# Mutating an antibody Fv against a DUF4242 domain-containing protein

An aspartate sits at the end of a helix in the target, a DUF4242 domain-containing protein from Actinomycetes, placing a negative charge beside a hydrophobic, proline-rich patch. The binder is an antibody Fv modelled across both features. All structures and binding outcomes here are computed predictions, unconfirmed by measurement.

Target sequence: MPRMVITHDVVEIERWLKGKDERAAALGAVGSDVTDFVAADGSTRIAVSATIHDRAALQALIDAPPPEVLAQMESHGVVPPLTVYVEQ

Starting design: VH: QVQLVQSGAEVKKPGASVKVSCKASGYTFTMYFMNWVRQAPRQGLEWMGMINPYNGDTRYAQKFKDRVTMTRDTSTSTVYMELSSLRSEDTAVYYCARGYGLLISGGYSDYWGQGTLVTVSS VL: DIVMTQTPLSLSVTPGQPASISCRSSESLENFFDENDLYWYLHKPGQPPQLLIYLASNRASGVPDRFSGSGSGTDFTLKISRVEAEDVGVYYCMQSITGRPTFGGGTKVEIK

Here is the predicted structure of the unmutated complex.
Amino acid sequence: MPRMVITHDVVEIERWLKGKDERAAALGAVGSDVTDFVAADGSTRIAVSATIHDRAALQALIDAPPPEVLAQMESHGVVPPLTVYVEQ
Amino acid sequence: QVQLVQSGAEVKKPGASVKVSCKASGYTFTMYFMNWVRQAPRQGLEWMGMINPYNGDTRYAQKFKDRVTMTRDTSTSTVYMELSSLRSEDTAVYYCARGYGLLISGGYSDYWGQGTLVTVSS
Amino acid sequence: DIVMTQTPLSLSVTPGQPASISCRSSESLENFFDENDLYWYLHKPGQPPQLLIYLASNRASGVPDRFSGSGSGTDFTLKISRVEAEDVGVYYCMQSITGRPTFGGGTKVEIK
Repeated sequence: MPRMVITHDVVEIERWLKGKDERAAALGAVGSDVTDFVAADGSTRIAVSATIHDRAALQALIDAPPPEVLAQMESHGVVPPLTVYVEQ
Repeated sequence: QVQLVQSGAEVKKPGASVKVSCKASGYTFTMYFMNWVRQAPRQGLEWMGMINPYNGDTRYAQKFKDRVTMTRDTSTSTVYMELSSLRSEDTAVYYCARGYGLLISGGYSDYWGQGTLVTVSS
Repeated sequence: DIVMTQTPLSLSVTPGQPASISCRSSESLENFFDENDLYWYLHKPGQPPQLLIYLASNRASGVPDRFSGSGSGTDFTLKISRVEAEDVGVYYCMQSITGRPTFGGGTKVEIK
């Protein structure tokens, strides 16, 4: 199972970190071992890592996210675009 | 409810510039890209470029890069598209369209403005 | 820029009959996840464009099941199993794989 890392900006780190459990639950449909990272330099850049179980579902979530997923991301202060890295 | 309301029709002479506005409501303005697409009479759809309303970054189609400028005002949730050095072939309906998708690549436009007719004639 | 070529340029269809529209891209539209970044829009007179199909084969919300998309790589097809009067308009394919979207030239569908 390949692993992935997603990076993006957030409006505010504390706000984003409060969403950890919701984010892990939302990604649980397509992946496991969801882990959050913040930039060590103190910026508002973050990363999320996970193991991908369903590649097509992940792609659909990224390219055509359900409205409830967008609302959750908005509530956590997510700032697009996302950058996606996948294990080779 | 998501709504994109564009400024009214304009008539311009060749060589002039036009600035079309697109006011967004019903969603978090800075979370979605905004695209500009035009359609000339009896022609197809043509993507002109996009803007990230959060930071103002733009990406333009090569055809327009030297003549188009896209800007935004986050305090009014409005994007602008300015096209300079107008020619008769720039006569078209211009649409703003909200980008749906989380990457710069991929995705599509889900909500469209009503369109703005720009007529370039002498 | 990726060139999108549609055929035919127009179709005149008897109501209830099928229609098929072809779209070819100058480069592969397959992304890392083996999905194709190919989209179909319908532009009806007096309305903004409307999404019909996303990722080559998925119907957008509210789109009737008589519309279907297929294909991969560089060759894609939109099919309407039974054309109805409300299906009149210009159909466009669009790619977004590079973040610089381009549209096909359009296919006008009319009722005979």

Numbering runs sequentially along each chain, without an antibody scheme. The aspartate is target Asp63. In the starting model, CDR-H3 lies against target Ile62, Pro65 and Leu82, while CDR-H1 reaches target Met73, Glu74 and Pro80. CDR-L1 meets the target helix carrying Arg55 and Gln59. Each step makes one mutation in the best design so far and is judged against that design.

## Step 1: heavy-chain T28H

The modelled interface with the target after T28H is plausibly less stable. Heavy-chain Thr28, in CDR-H1, rests against target Glu74 and hydrogen-bonds to it. The histidine variant yields no reliable pose, so its contacts are unknown. A bulkier ring may be unable to reproduce the bond made by the short hydroxyl side chain. Threonine stays.

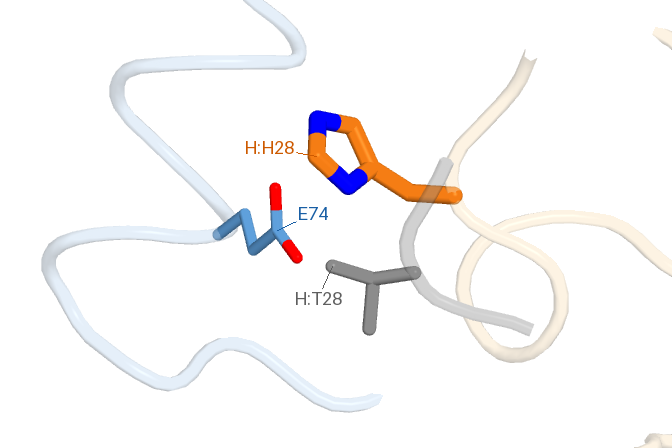
Heavy-chain T28H beside target Glu74, with the old side chain in gray, the new one in orange and the target in blue. The close-ups each come from a single predicted structure, whose polar contacts are dashed; the text counts only contacts that most of the models share.

## Step 2: heavy-chain L102R

The prediction is that L102R probably leaves the Fv binding less tightly. Heavy-chain Leu102, in CDR-H3, nestles among target Ile62, Pro65, Met73 and Leu82, and its backbone hydrogen-bonds to those of Ile62 and Leu82. The arginine variant cannot be placed with confidence. Burying a charge among these nonpolar groups is likely costly, and leucine is retained.

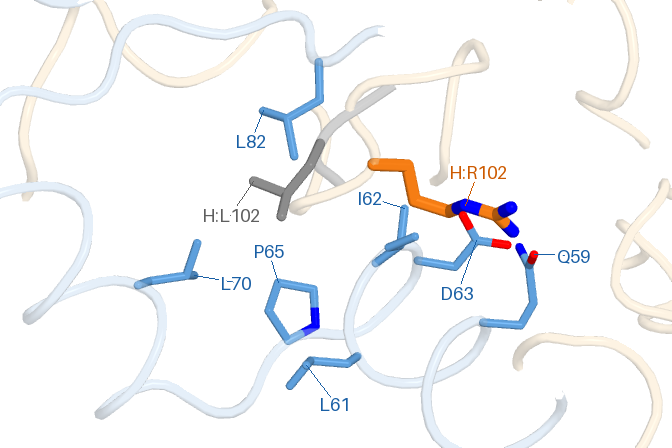
Heavy-chain L102R laid onto the earlier design's pose, among target residues including Ile62, Pro65 and Leu82.

## Step 3: light-chain E35S

Applied to this binder, E35S is predicted to be beneficial for binding. Light-chain Glu35, in CDR-L1, lies against target Gln59, and so does serine, so the contacts alone do not explain the gain. A small neutral group may be easier to accommodate beside a helix that already carries an acid. E35S is carried forward.

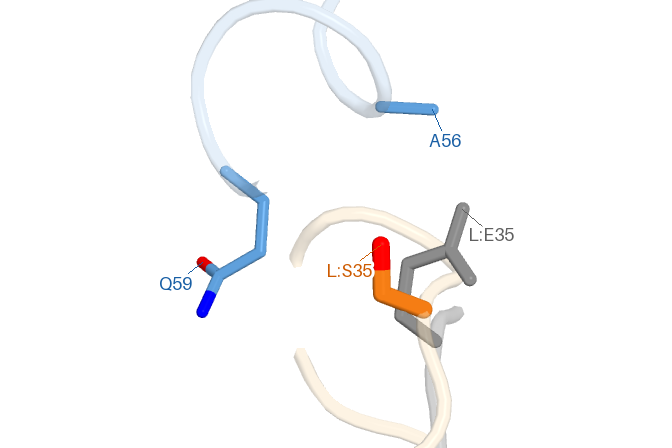
Light-chain E35S with target Ala56 and Gln59.

## Step 4: heavy-chain L103T

The computed interface after L103T is plausibly as stable as before. Heavy-chain Leu103, in CDR-H3, touches target Ile62 and Leu82, and threonine keeps both contacts. Elsewhere, light-chain Phe33 picks up target Val86. The full length of leucine seems unnecessary here, but with no clear gain the mutation is set aside.

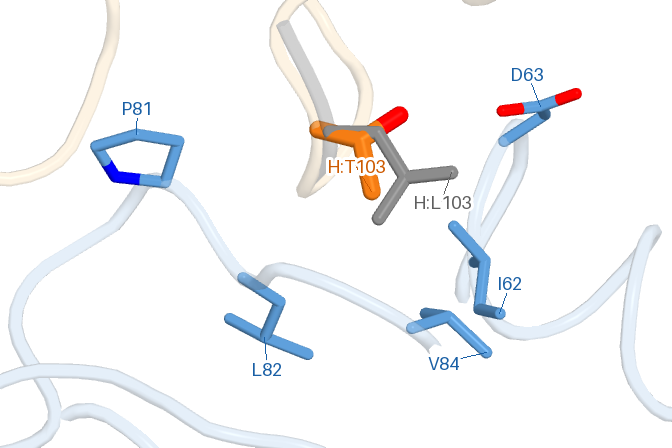
Heavy-chain L103T near target Ile62, Asp63 and Leu82.

## Step 5: heavy-chain Y54F

Y54F probably leaves predicted binding just as tight. Heavy-chain Tyr54, in CDR-H2, leans on target Val79, as does phenylalanine. Since the two differ only by a hydroxyl, the ring appears to supply the useful contact. The best design so far keeps tyrosine.

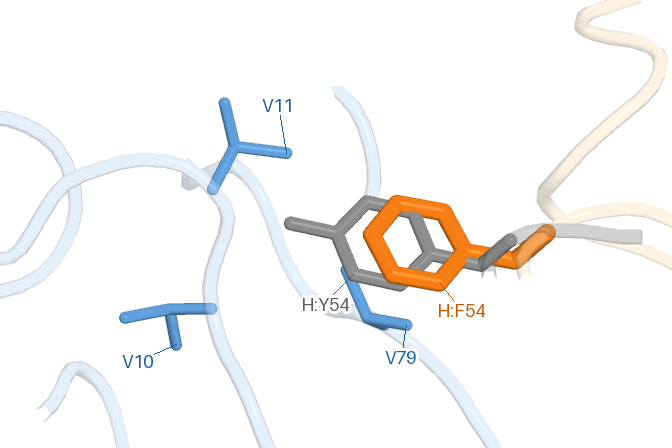
Heavy-chain Y54F with target Val10, Val11 and Val79.

## Step 6: heavy-chain L103F

L103F is predicted to be detrimental to binding. Phenylalanine preserves leucine's contacts with target Ile62 and Leu82 and extends to Val84. The wider reach does not pay off, perhaps because a rigid ring fits awkwardly between CDR-H3 and the target. The mutation is dropped.

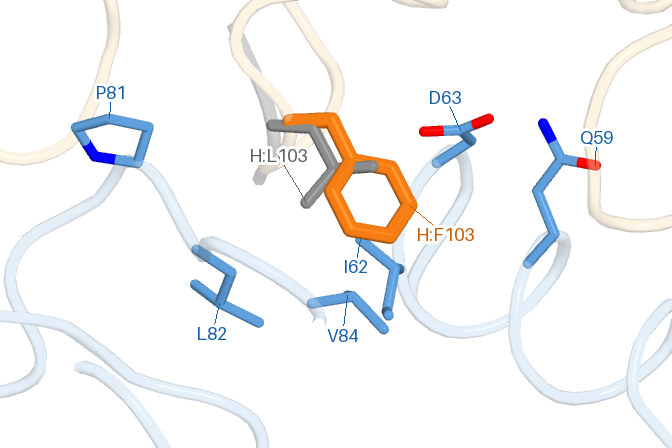
Heavy-chain L103F near target Ile62, Leu82 and Val84.

## Step 7: light-chain N31D

After N31D, the modelled interface is plausibly no more or less stable. Light-chain Asn31, in CDR-L1, only grazes target Gln59. Aspartate hydrogen-bonds to it but also brings a negative charge close to target Asp63, while light-chain Phe33 gains contact with target Val86. The new bond and the repulsion may cancel. Asparagine stays.

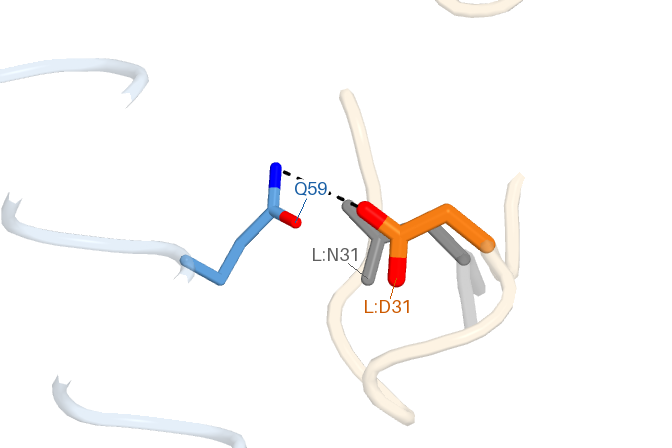
Light-chain N31D beside target Gln59.

## Step 8: heavy-chain L103Y

L103Y is expected to leave the Fv binding less tightly. Tyrosine keeps target Ile62, hydrogen-bonds to Gln59 and touches Asp63, but gives up Leu82. Its neighbours adjust: heavy-chain Tyr100 trades target Leu70 for Asp63, heavy-chain Leu102 loses target Ile62, and heavy-chain Ile104 loses target Pro81. Light-chain Asn31 also gains a bond to target Gln59.

As with phenylalanine, the ring seems too large for this position, and here new polar bonds apparently fail to repay the disturbed hydrophobic packing. The variant is discarded.

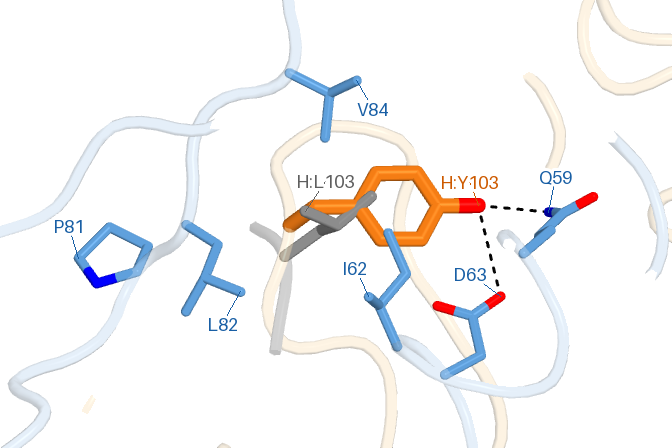
Heavy-chain L103Y near target Gln59, Ile62, Asp63 and Leu82.

## Step 9: heavy-chain M31W

In this binder, M31W is predicted to harm binding. Heavy-chain Met31, in CDR-H1, lies against target Glu74 and Pro80, and tryptophan adds Leu70, Met73 and Val78. However, heavy-chain Tyr32 and Tyr100 both lose target Leu70, and Tyr100 also stops packing against target Pro65. The indole seems to win its contacts by displacing its neighbours, a cost that a new bond from light-chain Asn31 to target Gln59 does not cover. Methionine remains.

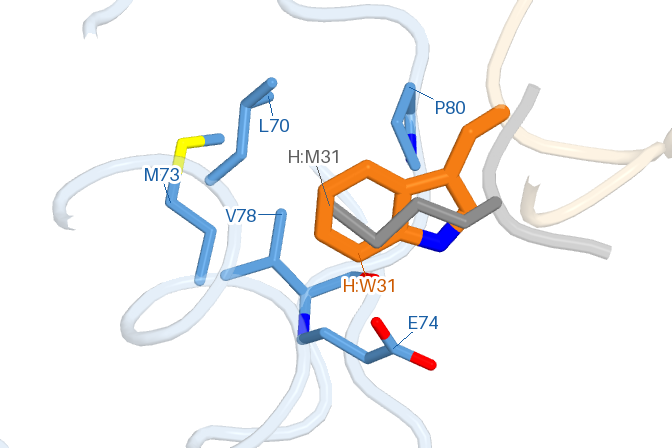
Heavy-chain M31W among target Leu70, Met73, Glu74, Val78 and Pro80.

## Step 10: heavy-chain G107R

The predicted interface after G107R is plausibly less stable. Heavy-chain Gly107, in CDR-H3, hardly reaches target Asp63, and arginine only brushes Asp63 and Gln59, forming no salt bridge. Light-chain Asn31 gains a bond to target Gln59, but heavy-chain Tyr100, Leu102 and Leu103 lose their packing against target Leu70, Ile62 and Leu82, respectively. The loop may need glycine's small size or flexibility, and glycine is kept.

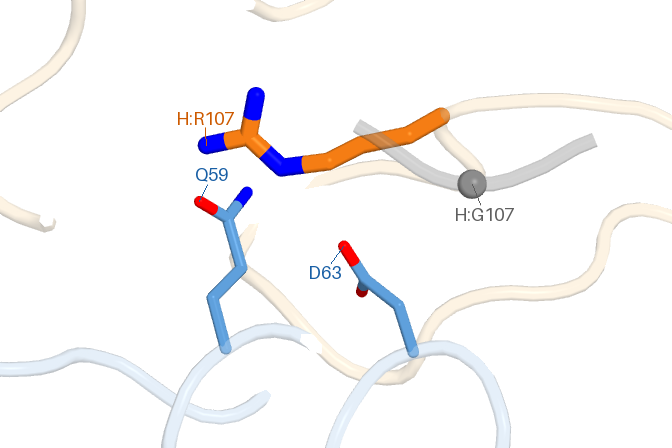
Heavy-chain G107R with target Gln59 and Asp63.

## Step 11: light-chain F33Y

In the model, F33Y probably leaves the Fv binding just as tightly. Light-chain Phe33, in CDR-L1, contacts target Arg55, Leu58, Gln59 and Val84, with a backbone hydrogen bond to Ala56. Tyrosine sits against target Met4, Arg55 and Gln59, and light-chain Asp34 loses its salt bridge to target Arg55. The contacts do not show why these losses cost so little. Phenylalanine stays.

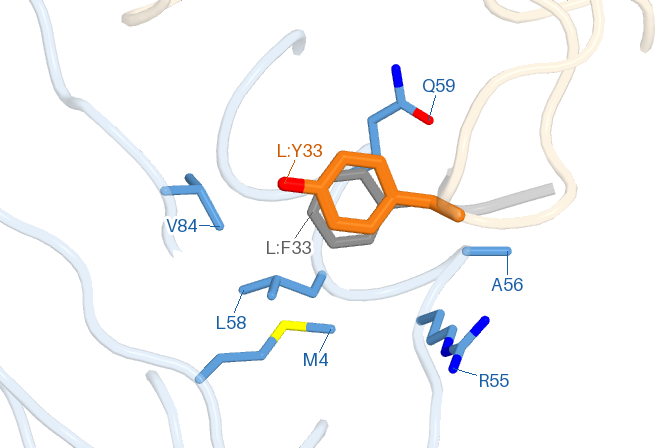
Light-chain F33Y near target Met4, Arg55, Leu58 and Gln59.

## Step 12: heavy-chain Y54R

Y54R is predicted to be detrimental to binding. Arginine still touches target Val79, as tyrosine does, so the difference may lie in the quality of that contact. Given that phenylalanine is tolerated, the valine seems to suit an uncharged ring better than a flexible, charged chain. The mutation is not kept.

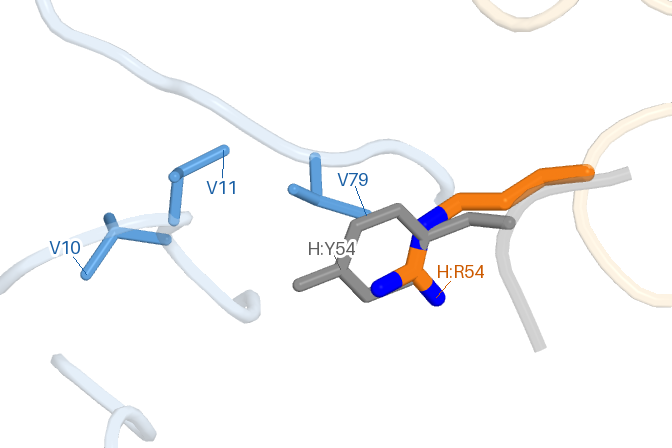
Heavy-chain Y54R with target Val10, Val11 and Val79.

## Step 13: heavy-chain Y32H

The modelled interface after Y32H is plausibly more stable. Heavy-chain Tyr32, in CDR-H1, presses against target Leu70, whereas histidine scarcely meets it. Reduced contact does not itself explain a gain, though the smaller ring might ease crowding where CDR-H1 and CDR-H3 both approach that leucine. Y32H joins light-chain E35S in the best design so far.

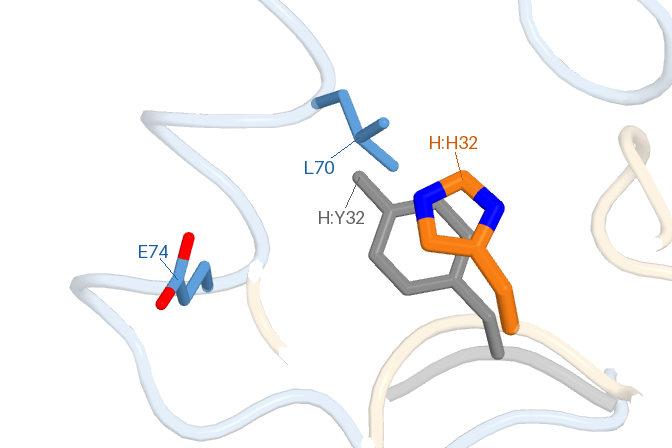
Heavy-chain Y32H with target Leu70 and Glu74.

## Step 14: heavy-chain F33E

F33E probably weakens predicted binding. Heavy-chain Phe33, in CDR-H1, covers target Pro80 and Pro81, while glutamate makes no lasting contact with the target. Aromatic faces pack well against proline rings, which offer a carboxylate no partner, and losing this pairing is the likely cost. Phenylalanine is retained.

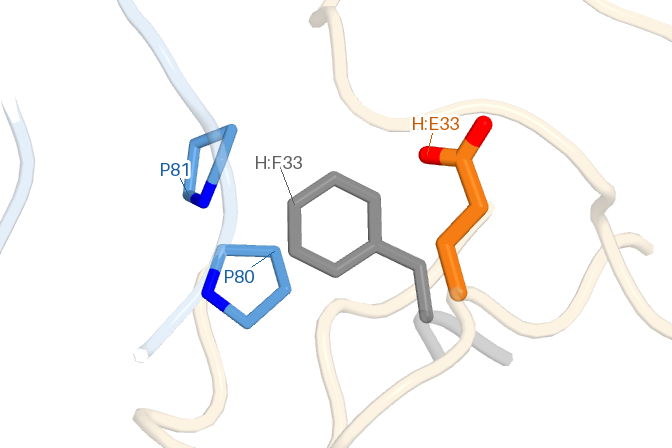
Heavy-chain F33E beside target Pro80 and Pro81.

## Step 15: light-chain S35Y

Applied here, S35Y is predicted to be unfavorable for binding. In the current model, light-chain Ser35 hydrogen-bonds to target Gln59. Tyrosine replaces that bond with packing against target Ala56 and Gln59. Serine now outranks both glutamate and tyrosine, suggesting a preference for a short polar side chain, and it stays.

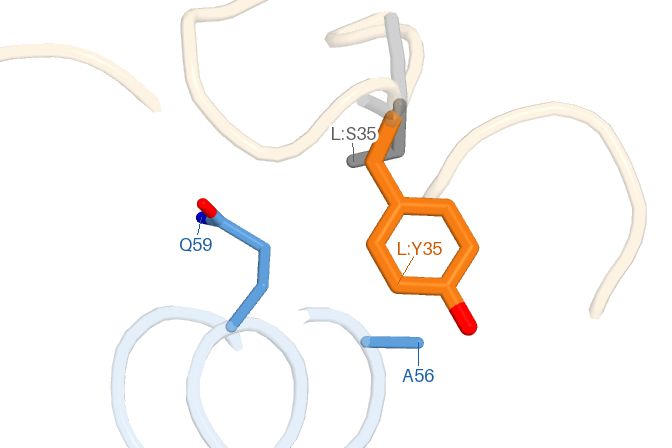
Light-chain S35Y with target Ala56 and Gln59.

## Step 16: light-chain Y54W

The computed interface after Y54W is plausibly as stable as before. Light-chain Tyr54 is a framework residue resting on target Ala64, and tryptophan makes the same contact. An alanine methyl group probably offers little extra surface for a larger ring to cover. The design is left unchanged.

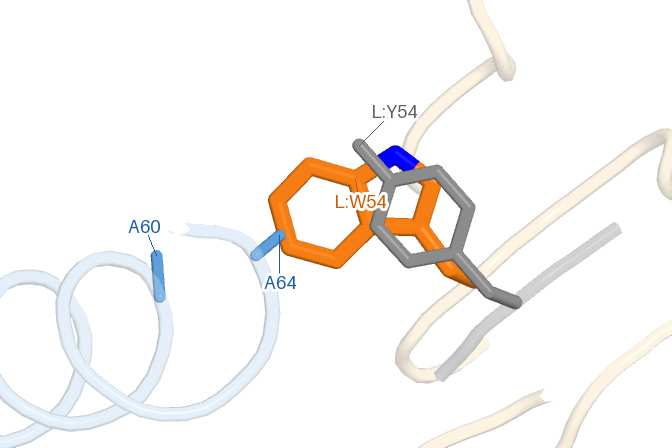
Light-chain Y54W with target Ala60 and Ala64.

## Step 17: heavy-chain M31S

M31S is expected to leave the Fv binding far less tightly. Heavy-chain Met31 spans target Glu74 and Pro80, both almost beyond serine's reach. A new contact between light-chain Leu55 and target Asp63 does not compensate. Taken with the tryptophan result, this suggests a space that needs filling by something long, nonpolar and flexible. Methionine is kept.

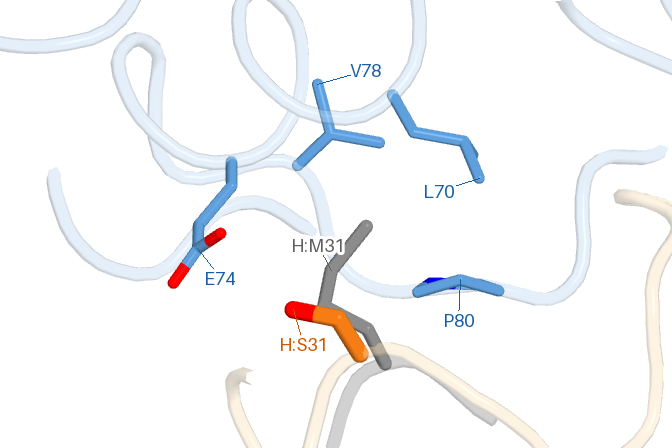
Heavy-chain M31S among target Leu70, Glu74, Val78 and Pro80.

## Step 18: heavy-chain L103T

Applied to the current binder, L103T is predicted to be beneficial for binding. Threonine retains leucine's contacts with target Ile62 and Leu82, and now hydrogen-bonds to Asp63 through both side chain and backbone. The backbone of heavy-chain Leu102 also bonds to that aspartate, and light-chain Asp37 no longer holds a like charge close to it. Heavy-chain Met31 gains target Met73 and Val78.

The same mutation is neutral in step 4, where these bonds do not appear. The two backgrounds differ only by heavy-chain Y32H, which may let CDR-H3 settle differently, although variation between predicted poses could also contribute. L103T is carried forward.

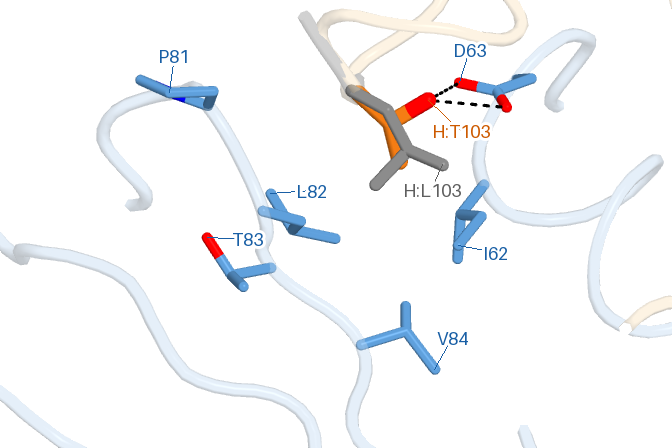
Heavy-chain L103T near target Ile62, Asp63, Pro81 and Leu82.

## The resulting design

The overall best design combines light-chain E35S with heavy-chain Y32H and L103T. Its predicted binding is far better than that of the start, and its interface is modelled with confidence.

Final sequence: VH: QVQLVQSGAEVKKPGASVKVSCKASGYTFTMHFMNWVRQAPRQGLEWMGMINPYNGDTRYAQKFKDRVTMTRDTSTSTVYMELSSLRSEDTAVYYCARGYGLTISGGYSDYWGQGTLVTVSS VL: DIVMTQTPLSLSVTPGQPASISCRSSESLENFFDSNDLYWYLHKPGQPPQLLIYLASNRASGVPDRFSGSGSGTDFTLKISRVEAEDVGVYYCMQSITGRPTFGGGTKVEIK

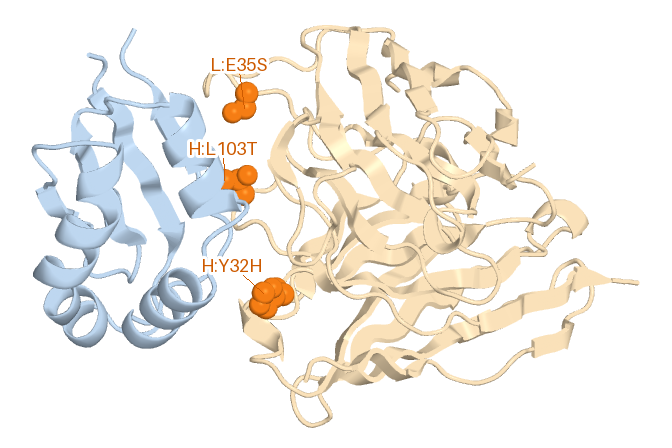
The whole final complex, with the target in pale blue, the binder in pale orange and the side chains that differ from the start as orange spheres.

## What this target wants from a binder

The predictions favor a closely fitted hydrophobic centre. Heavy-chain Leu102 sits against target Ile62, Met73 and Leu82, secured by backbone hydrogen bonds, with heavy-chain Tyr100 covering target Pro65 and Leu70. Around target Pro80, the models prefer flexible methionine at heavy-chain 31 and an aromatic ring at heavy-chain 33. Either tyrosine or phenylalanine serves at heavy-chain 54, against target Val79.

For the target's polar residues, the predictions favor short hydroxyl side chains: heavy-chain Thr28 for target Glu74, light-chain Ser35 for target Gln59 and heavy-chain Thr103 for target Asp63. The last shows its advantage only alongside heavy-chain His32. Light-chain positions 33 and 54 are more forgiving, each tolerating the aromatic swap tried.

The models argue against charges at heavy-chain 33, 54 and 102, against bulky replacements at heavy-chain 28, 31, 103 and 107 or light-chain 35, and most strongly against shrinking heavy-chain Met31 to serine. A side chain that touches more of this target can still lower predicted binding, especially when it costs its neighbours their packing.